Design review: a 91-residue minibinder against the mucin-binding protein of Limosilactobacillus

The most distinctive residue of this site is a valine in one of the target's strands. The starting binder met it from two sides: a short binder strand paired with it backbone to backbone, and side chains from two binder helices packed against it. Around it lay a largely polar surface, rich in asparagine, with one lysine, a few prolines and a second strand valine further along. The target is the mucin-binding protein from Limosilactobacillus, perhaps only one domain of it. All structures and binding outcomes discussed here came from computation, and none was measured at the bench.

Target sequence: PAKLNKSISRTITINKPGEKPQVINQHADFTRTGQYNEVTGATVYTDWTLKGNTLEAVDAPAVPGYTPNVAHVDSVENPTADTKLANVVINYSADDQTQKIDYVDPNGKV

Starting binder sequence: NPAFDNIILALEAFAKGEYEVEDDDEDDEEVIHAAIASQIEQLKEEVKNFSNKQLKEIKRILNELEDRYDDEDLQEVIREFKEEIEESLED

In silico complex, binder last:
Amino acid sequence: PAKLNKSISRTITINKPGEKPQVINQHADFTRTGQYNEVTGATVYTDWTLKGNTLEAVDAPAVPGYTPNVAHVDSVENPTADTKLANVVINYSADDQTQKIDYVDPNGKV
Amino acid sequence: NPAFDNIILALEAFAKGEYEVEDDDEDDEEVIHAAIASQIEQLKEEVKNFSNKQLKEIKRILNELEDRYDDEDLQEVIREFKEEIEESLED
């Protein structure tokens, strides 16, 4: 159970304008073995061994007219069981769009 | 005109159960709870930048989240943010 298996995880949430949130879950899974010492009554554990890792890089999808707050989330290639992971929320801000140039006339003239 | 409308709308979508989870882990509920908490943490960083109208809207959404998601840790995150919003509105 928890003593022989451990996982660390992060979520990456992508909030594209006008679309439902998309949640990506990524994790690294670890395993170890234990040996009970009948003299001491204690269990001695091996170091954690990486069993699986889905902590891949994620690029923010392009959304025309918008800029993401986070363009790229780095992979974590060699995590340990104690690696701290951050959850990421990717949001989008409208660019200064190519809208009609405002007819700016301080005195009603252009 | 900040990008914060996008975050508020995303939080409301979670309150309505309107989201997609990619890469089917067996425990999607735990993933969603973490995603919602992350959305809330991002909103908390910007609480001073919201108008009172936006703060009241966020509070309404937080109440909806509280009703939909019965996770103890998420409930605490929601409660803490509601308290912060109430303090901001009283200024």

The central valine is the target's Val23, and the second is Val89. In the starting model, the binder's Phe14 (helix 1) and its Ile32 and Ala35 (helix 2) packed on Val23, while binder Glu20 and Glu22 paired with the target strand through their backbones. Binder Gln39 and Gln42, on helix 2, covered Val89. Each round below was compared with the parent sequence, meaning the best design up to that point.

The first round combined N6Y, F14Y, V21L and V31N. Following these substitutions, the binder–target complex was predicted to show severely impaired binding, so the parent sequence stood. Before the change, the side chain of Asn6 on helix 1 hydrogen-bonded to the backbone of target Asn15 and Tyr92, Phe14 packed on Thr13, Pro21 and Val23, and Val31 packed on Asn25. Val21 made only slight contact with Val23. The model gave no trustworthy placement for the variant, so its new contacts cannot be read. Tyrosine is much bulkier than asparagine and may not have fitted at position 6, but the four changes were not separated.

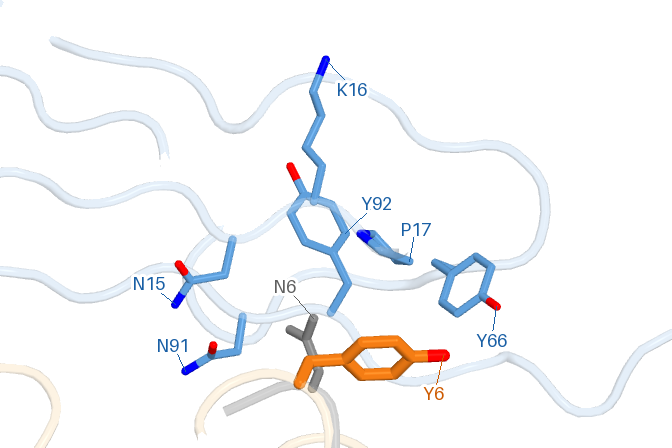
Close-up of N6Y, with the old side chain in gray, the new one in orange and target residues including Asn15, Pro17, Asn91 and Tyr92 in blue. Dashes in these pictures mark polar contacts in a single prediction; the discussion ignores those that don't recur across predictions.

The second round made one substitution, A3M, at the start of helix 1. Benchmarked against the parent sequence, the variant was predicted to rank about equally for binding, and it was not carried forward. Ala3 had only brushed target Tyr92 and Ser93. Met3 packed on Asn69, Asn91 and Ser93, and the binder's Asn6 also came to rest on Asn91. The added contact was mostly with polar residues, which may be why a greasy side chain gained so little.

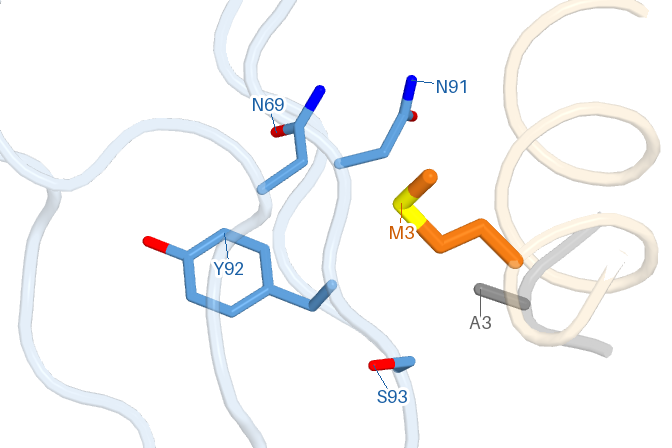
Close-up of A3M beside target residues Asn69, Asn91, Tyr92 and Ser93.

The third round joined A3M to F14M, A34Y and Q42T. Together they rendered the binder less potent in the predictions, and the parent sequence was kept. Met3 again packed on its polar neighbors, now including Tyr92. Met14, however, held only Pro21, where Phe14 had also covered Thr13 and Val23. Thr42 just grazed Val89, whereas Gln42 had packed there and hydrogen-bonded to the Val89 backbone and to Asn91. Tyr34 did no more than touch Thr11, and Ile32 lost its packing on Val23. The loss of an aromatic ring at 14 and of a longer polar side chain at 42 could each have contributed; the round cannot say which mattered more.

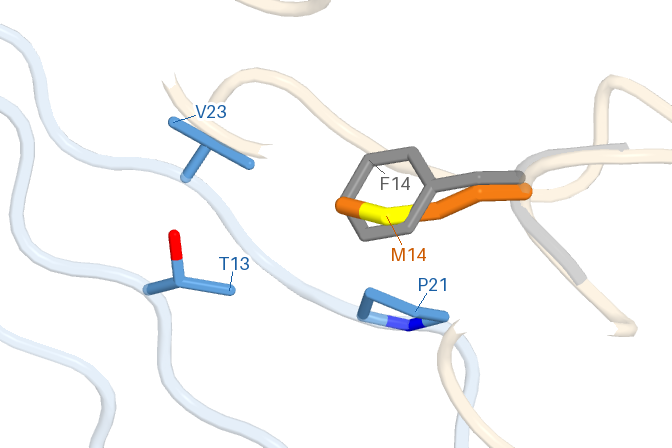
Close-up of F14M beside target residues Thr13, Pro21 and Val23.

Let's talk about E18Y, the only substitution of the fourth round, in the loop after helix 1. It was predicted to leave binding to the target about the same, and the parent sequence did not change. Glu18 had made glancing contact with target Lys20 and Pro21, while Tyr18 packed on Lys20. The contact was firmer, yet the prediction did not move, perhaps because one more loop contact with a lysine adds little.

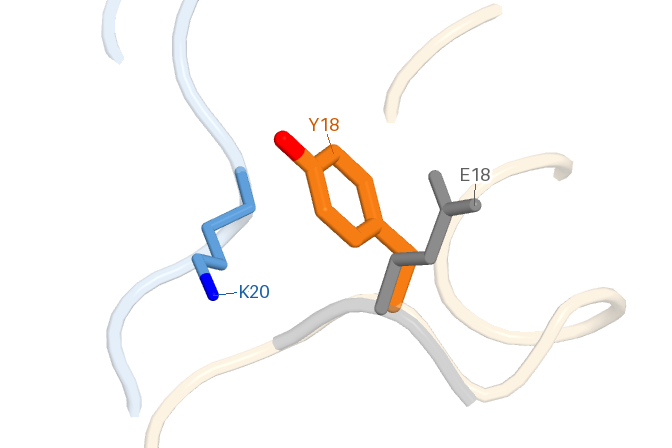
Close-up of E18Y beside target residue Lys20.

The fifth round tested S38A, midway along the binder's helix 2. Following it, the complex was predicted to show improved binding, and Ala38 was carried into the parent sequence. Ser38 had hydrogen-bonded to target Asn87; Ala38 only skimmed Asn87 and Val89. Read as contacts alone, this is a loss, so they do not explain the gain. One inference is that a small nonpolar side chain is more at ease near Val89 than a hydroxyl.

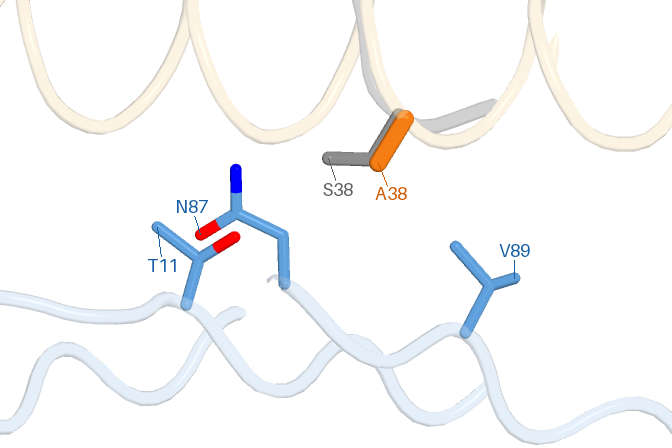
Close-up of S38A beside target residues Thr11, Asn87 and Val89.

The sixth round made the substitution E22D on the binder strand. Benchmarked against the parent sequence, it was predicted to rank about equally, and it was set aside. Glu22 had paired with Val23 through its backbone and packed on Ile24. Asp22 kept both contacts and added a hydrogen bond to the target's Gln22. The two acids carry the same charge and the strand pairing survived, which fits the small effect.

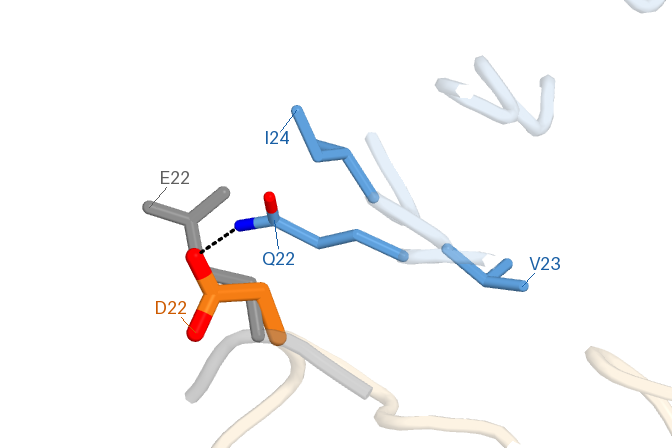
Close-up of E22D beside target residues Gln22, Val23 and Ile24.

The seventh round returned to the loop with E18Q, which rendered the binder neither more nor less potent to any clear degree in the predictions. The parent sequence stayed in place. Gln18 brushed Lys20 and Pro21 just as Glu18 had. Removing a negative charge close to the target's lysine cost nothing visible, so that charge probably contributed little.

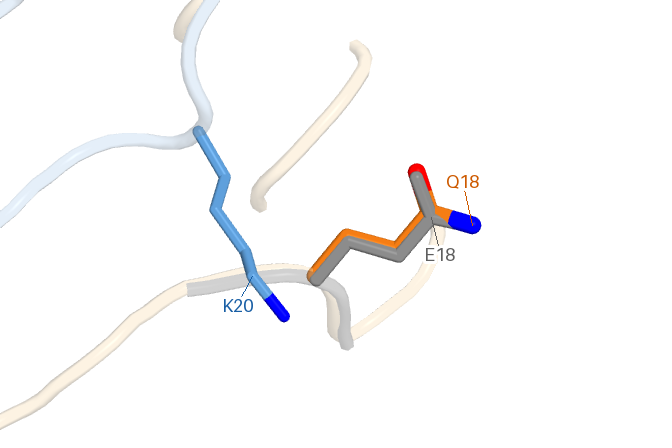
Close-up of E18Q beside target residue Lys20.

Let's talk about P2T, A13I, Q39M and L89E, made together in the eighth round. They were predicted to hurt binding badly, and none was kept. Gln39 had hydrogen-bonded to Asn15 while packing on Val89; Met39 kept the packing and lost the bond. Gln42 also lost its hydrogen bond to the Val89 backbone. Ile13 still packed on Pro21, as Ala13 had, and Thr2 made only slight contacts, like Pro2 before it. Residue 89, on helix 4, had no steady contact with the target in either version. Methionine is a poor stand-in for a hydrogen-bonding side chain, which may be part of the story, but the contacts do not account for so large a drop.

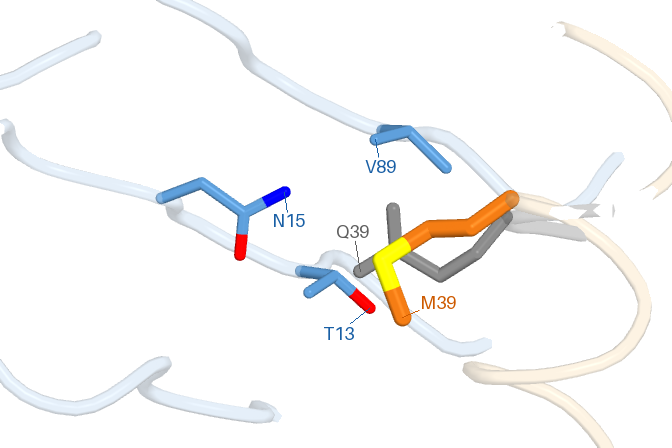
Close-up of Q39M beside target residues Thr13, Asn15 and Val89.

The ninth round combined P2R, E18Y, E22M and V31T. Following these substitutions, the complex was predicted to show essentially unchanged binding, and the parent sequence remained. Arg2 lost the light touches Pro2 had made on Tyr92 and Ala94, and Asn6 lost its hydrogen bond to the Tyr92 backbone. Tyr18 packed on Lys20, and Thr31 packed on Asn25 as Val31 had. Met22 rested on Gln22 and Ile24 while its backbone still paired with Val23. That retained pairing may explain why position 22 accepted a nonpolar side chain.

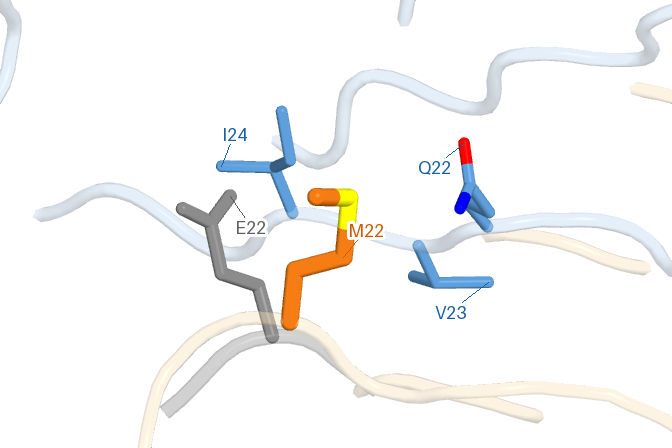
Close-up of E22M beside target residues Gln22, Val23 and Ile24.

The tenth round made the substitution E20D, also on the binder strand. Benchmarked against the parent sequence, it was predicted to rank about equally, and it was not adopted. Glu20 had contributed backbone hydrogen bonds with Pro21 and Val23. Asp20 kept them and formed a salt bridge with the target's Lys20. Pairing two charges also means stripping water from both, which may have offset the gain.

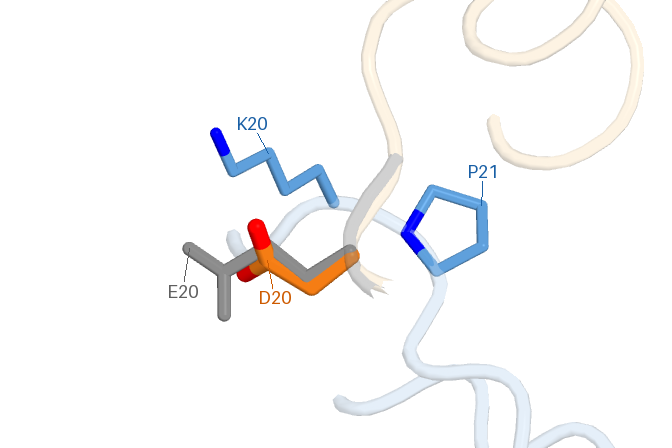
Close-up of E20D beside target residues Lys20 and Pro21.

The eleventh round placed a charge on helix 2 with A38E. This rendered the binder less potent in the predictions, and Ala38 was retained. Where Ala38 had lightly touched Asn87 and Val89, Glu38 packed on both, but Gln42 lost its hydrogen bond to the Val89 backbone. A large charged side chain is probably a poor companion for a valine, whatever contact it makes.

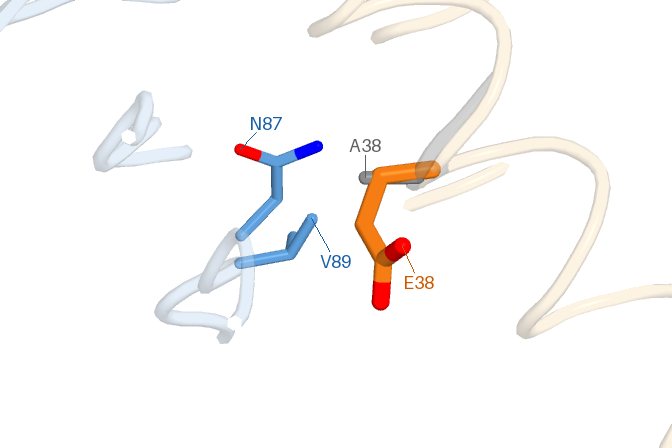
Close-up of A38E beside target residues Asn87 and Val89.

Let's talk about A3M, D23S, Q39N and Q42F, the twelfth round. As a set they were predicted to help binding, and all four entered the parent sequence. Met3 packed on Asn69, Asn91, Tyr92 and Ser93, and its backbone hydrogen-bonded to Asn91. Asn39 hydrogen-bonded to Thr13 and Asn15, where Gln39 had reached only Asn15, and packed on Thr13 and Val89. Phe42 gave up the hydrogen bonds of Gln42 and packed across Asn69, Val89 and Asn91. Ser23, in the loop after the binder strand, brushed target Asn25, which also gained a backbone pairing with Glu22. Asn6 exchanged its bond to the Tyr92 backbone for one to Asn91 and packed on Pro17. An aromatic ring over Val89 is a plausible contributor. A3M alone had been neutral, and the other three were never tested singly.

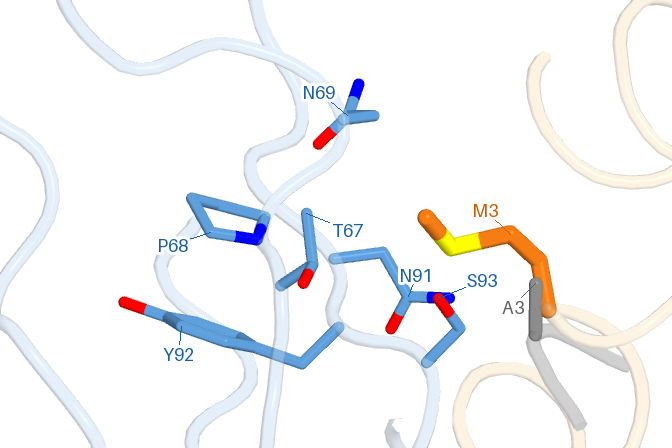
Close-up of A3M beside target residues including Asn69, Asn91, Tyr92 and Ser93.

The thirteenth round tested M3G. Following it, the complex was predicted to show about the same binding, and Met3 stayed. Gly3 lost all the side-chain packing, and Pro2 came away from Ser93, but the backbone of residue 3 still hydrogen-bonded to Asn91 and now to Ser93 as well. The side chain here seems to matter less than its contacts suggest.

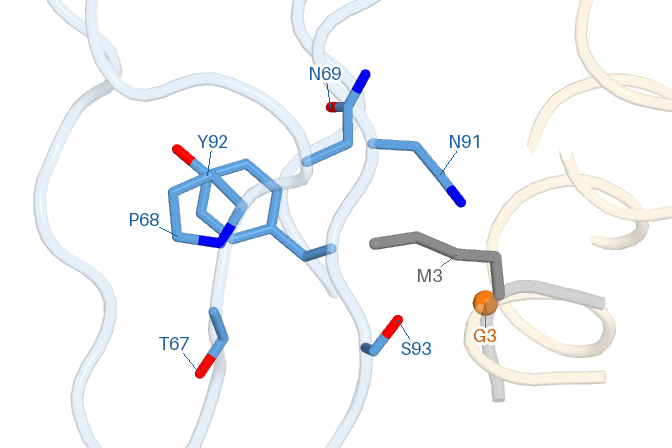
Close-up of M3G beside target residues including Asn69, Asn91, Tyr92 and Ser93.

The fourteenth round combined M3L, F14I, E18Y and I32F. Benchmarked against the parent sequence, the variant was predicted to rank far lower, and it was dropped. In the parent, Phe14 packed on Pro21 and Val23, and Ile32 also packed on Val23. No reliable placement emerged for the variant, so there are no new contacts to compare. Changing the size and shape of two side chains that share Val23 may have disrupted the fit. E18Y had been neutral alone, but the other three were not separated.

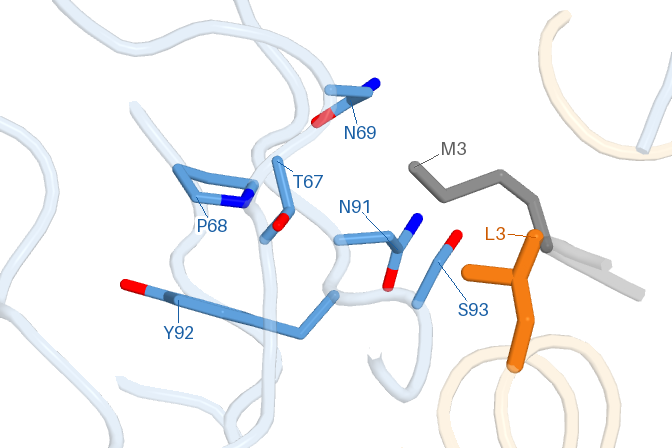
Close-up of M3L beside target residues including Asn69, Asn91, Tyr92 and Ser93.

The fifteenth round brought M3A, F42Y, V47I and R79E, which rendered the binder neither clearly more nor clearly less potent in the predictions. The parent sequence was unchanged. Ala3 kept only the backbone hydrogen bond to Asn91, and Asn6 lost its packing on Pro17. Tyr42 left Asn69 but still packed on Val89 and Asn91, and it hydrogen-bonded to Asn91. Residues 47 and 79 had no steady target contact before or after. Tyrosine keeps the aromatic ring of phenylalanine, which may be why position 42 tolerated it.

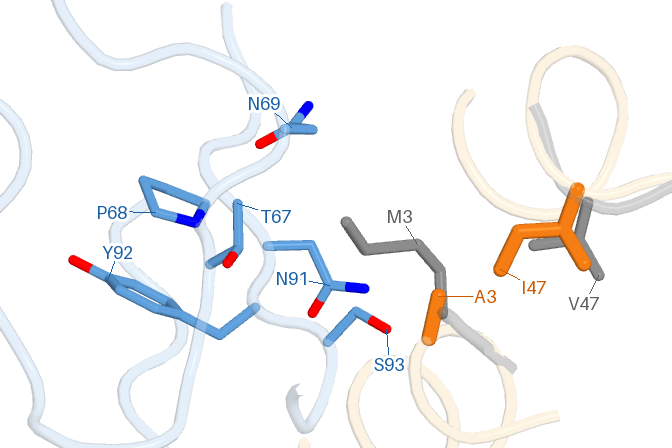
Close-up of M3A and V47I, with target residues including Asn69, Asn91, Tyr92 and Ser93.

Let's talk about D24E, the sixteenth round, in the loop after the binder strand. It was predicted to make no real difference to binding, and Asp24 stayed. Asp24 had barely met target His27 and Thr54; Glu24 had no steady contact, and Glu22 lost its backbone pairing with Asn25. The charge was the same and little contact was at stake, consistent with the flat result.

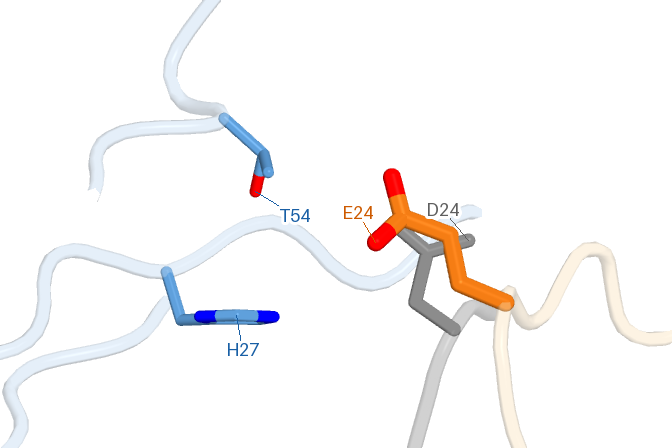
Close-up of D24E beside target residues His27 and Thr54.

The seventeenth round enlarged three alanines with A10L, A13V and A35W, and added E22L. Following these substitutions, the complex was predicted to show severely impaired binding, and the parent sequence held. Ala10 had packed on Asn15, Ala13 on Pro21 and Ala35 on Val23, while Glu22 had paired with the target strand and hydrogen-bonded to Gln22. The variant had no dependable pose. Crowding by the larger side chains, tryptophan above all, is a reasonable inference, though not an isolated one.

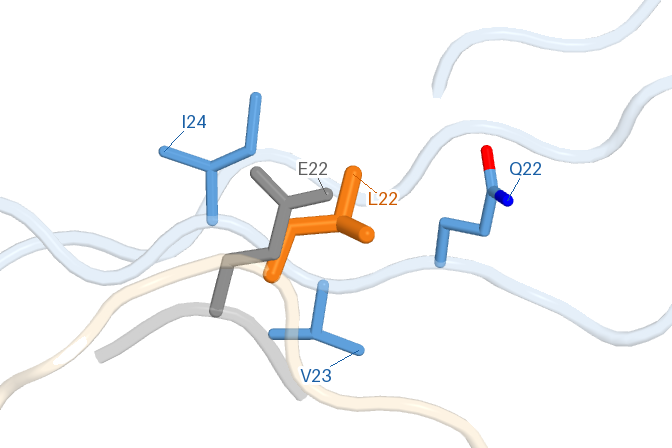
Close-up of E22L beside target residues Gln22, Val23 and Ile24.

The eighteenth round combined V21L, D25A, A34S and F42Y. Benchmarked against the parent sequence, the variant was predicted to rank about equally, and it was not adopted. Leu21 packed on Val23, which Val21 had only grazed, and Ala35 gained Thr11. Against that, Ala25 lost the hydrogen bond from binder Asp25 to target Asn25, Ile7 lost Asn91, and Tyr42 lost Asn69 while keeping Val89 and Asn91. Ser34 touched Thr11 and Asn87 as lightly as Ala34 had. Small nonpolar gains may have balanced the polar loss.

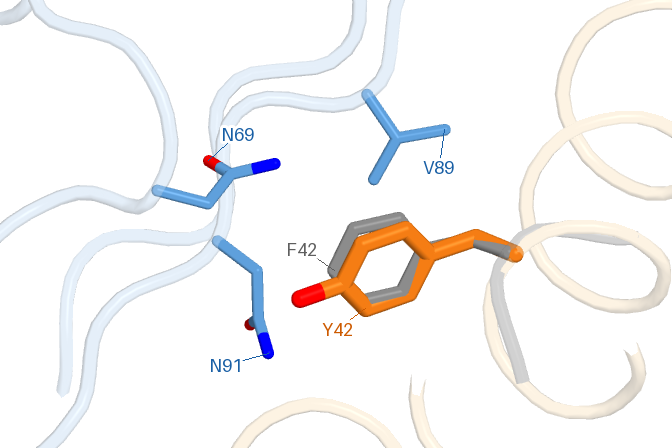
Close-up of F42Y beside target residues Asn69, Val89 and Asn91.

The nineteenth round made N6A, F14W, E20Y and D25N. Together they rendered the binder far less potent in the predictions, and the parent sequence stood. Ala6 packed on Asn15 but lost the hydrogen bonds of Asn6 to the Asn15 backbone and to Asn91. Trp14 packed on Thr13 and Pro21 but left Val23. Tyr20 lost the backbone pairing with Pro21 and Val23, and binder Asn25 lost the bond to target Asn25. Met3 also came away from Asn69 and Asn91. Losing so many polar links at once plausibly explains the drop, without showing which counted most.

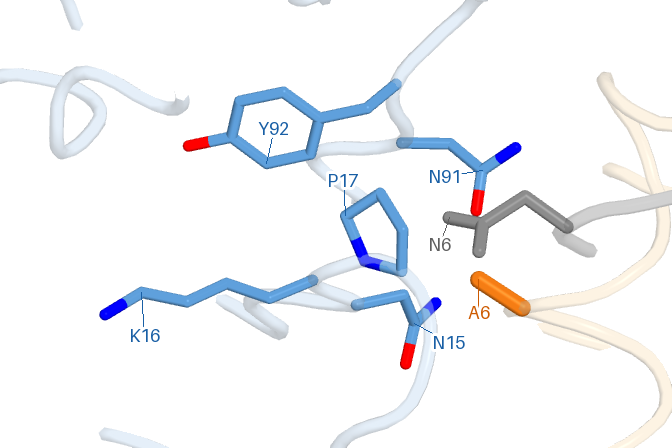
Close-up of N6A beside target residues including Asn15, Pro17, Asn91 and Tyr92.

The best design was therefore the parent sequence set in the twelfth round, which differs from the start by A3M, D23S, S38A, Q39N and Q42F. It was predicted to bind far better than the starting design, with a confidently modelled interface.

Final binder sequence: NPMFDNIILALEAFAKGEYEVESDDEDDEEVIHAAIAANIEFLKEEVKNFSNKQLKEIKRILNELEDRYDDEDLQEVIREFKEEIEESLED

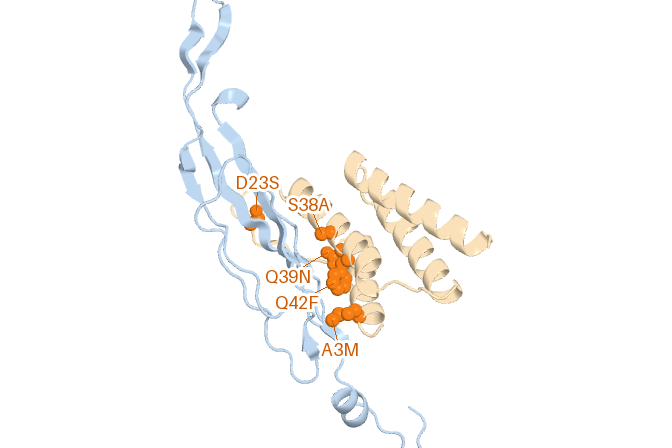
The whole final complex, with the target in pale blue, the binder in pale orange and the side chains that differ from the start shown as orange spheres.

For this target, the predictions favor a binder that pairs a strand with the backbone around Val23 and covers that valine with nonpolar side chains. Position 14 appears to want phenylalanine: tyrosine, methionine, isoleucine and tryptophan all appeared in losing rounds, though always with other changes. Position 32 held isoleucine, and phenylalanine there was part of a failed set. At positions 20 and 22 the backbone pairing seems to matter most, since aspartate was tolerated at both and methionine at 22 in a neutral set. Near Val89, position 38 favors a small nonpolar residue over serine or glutamate, the clearest lesson here because both comparisons were single substitutions. Position 42 favors an aromatic ring, with tyrosine about as good as phenylalanine in mixed rounds. Asparagine suits positions 6 and 39, where it can hydrogen-bond to the polar surface around Asn15, though neither was tested alone. Position 3 is permissive, and so is position 18 when changed by itself. What the predictions advise against is a charge beside Val89 and, more tentatively, bulk at alanines 10, 13 and 35, or several changes at once among the residues that hold Val23 and Asn15.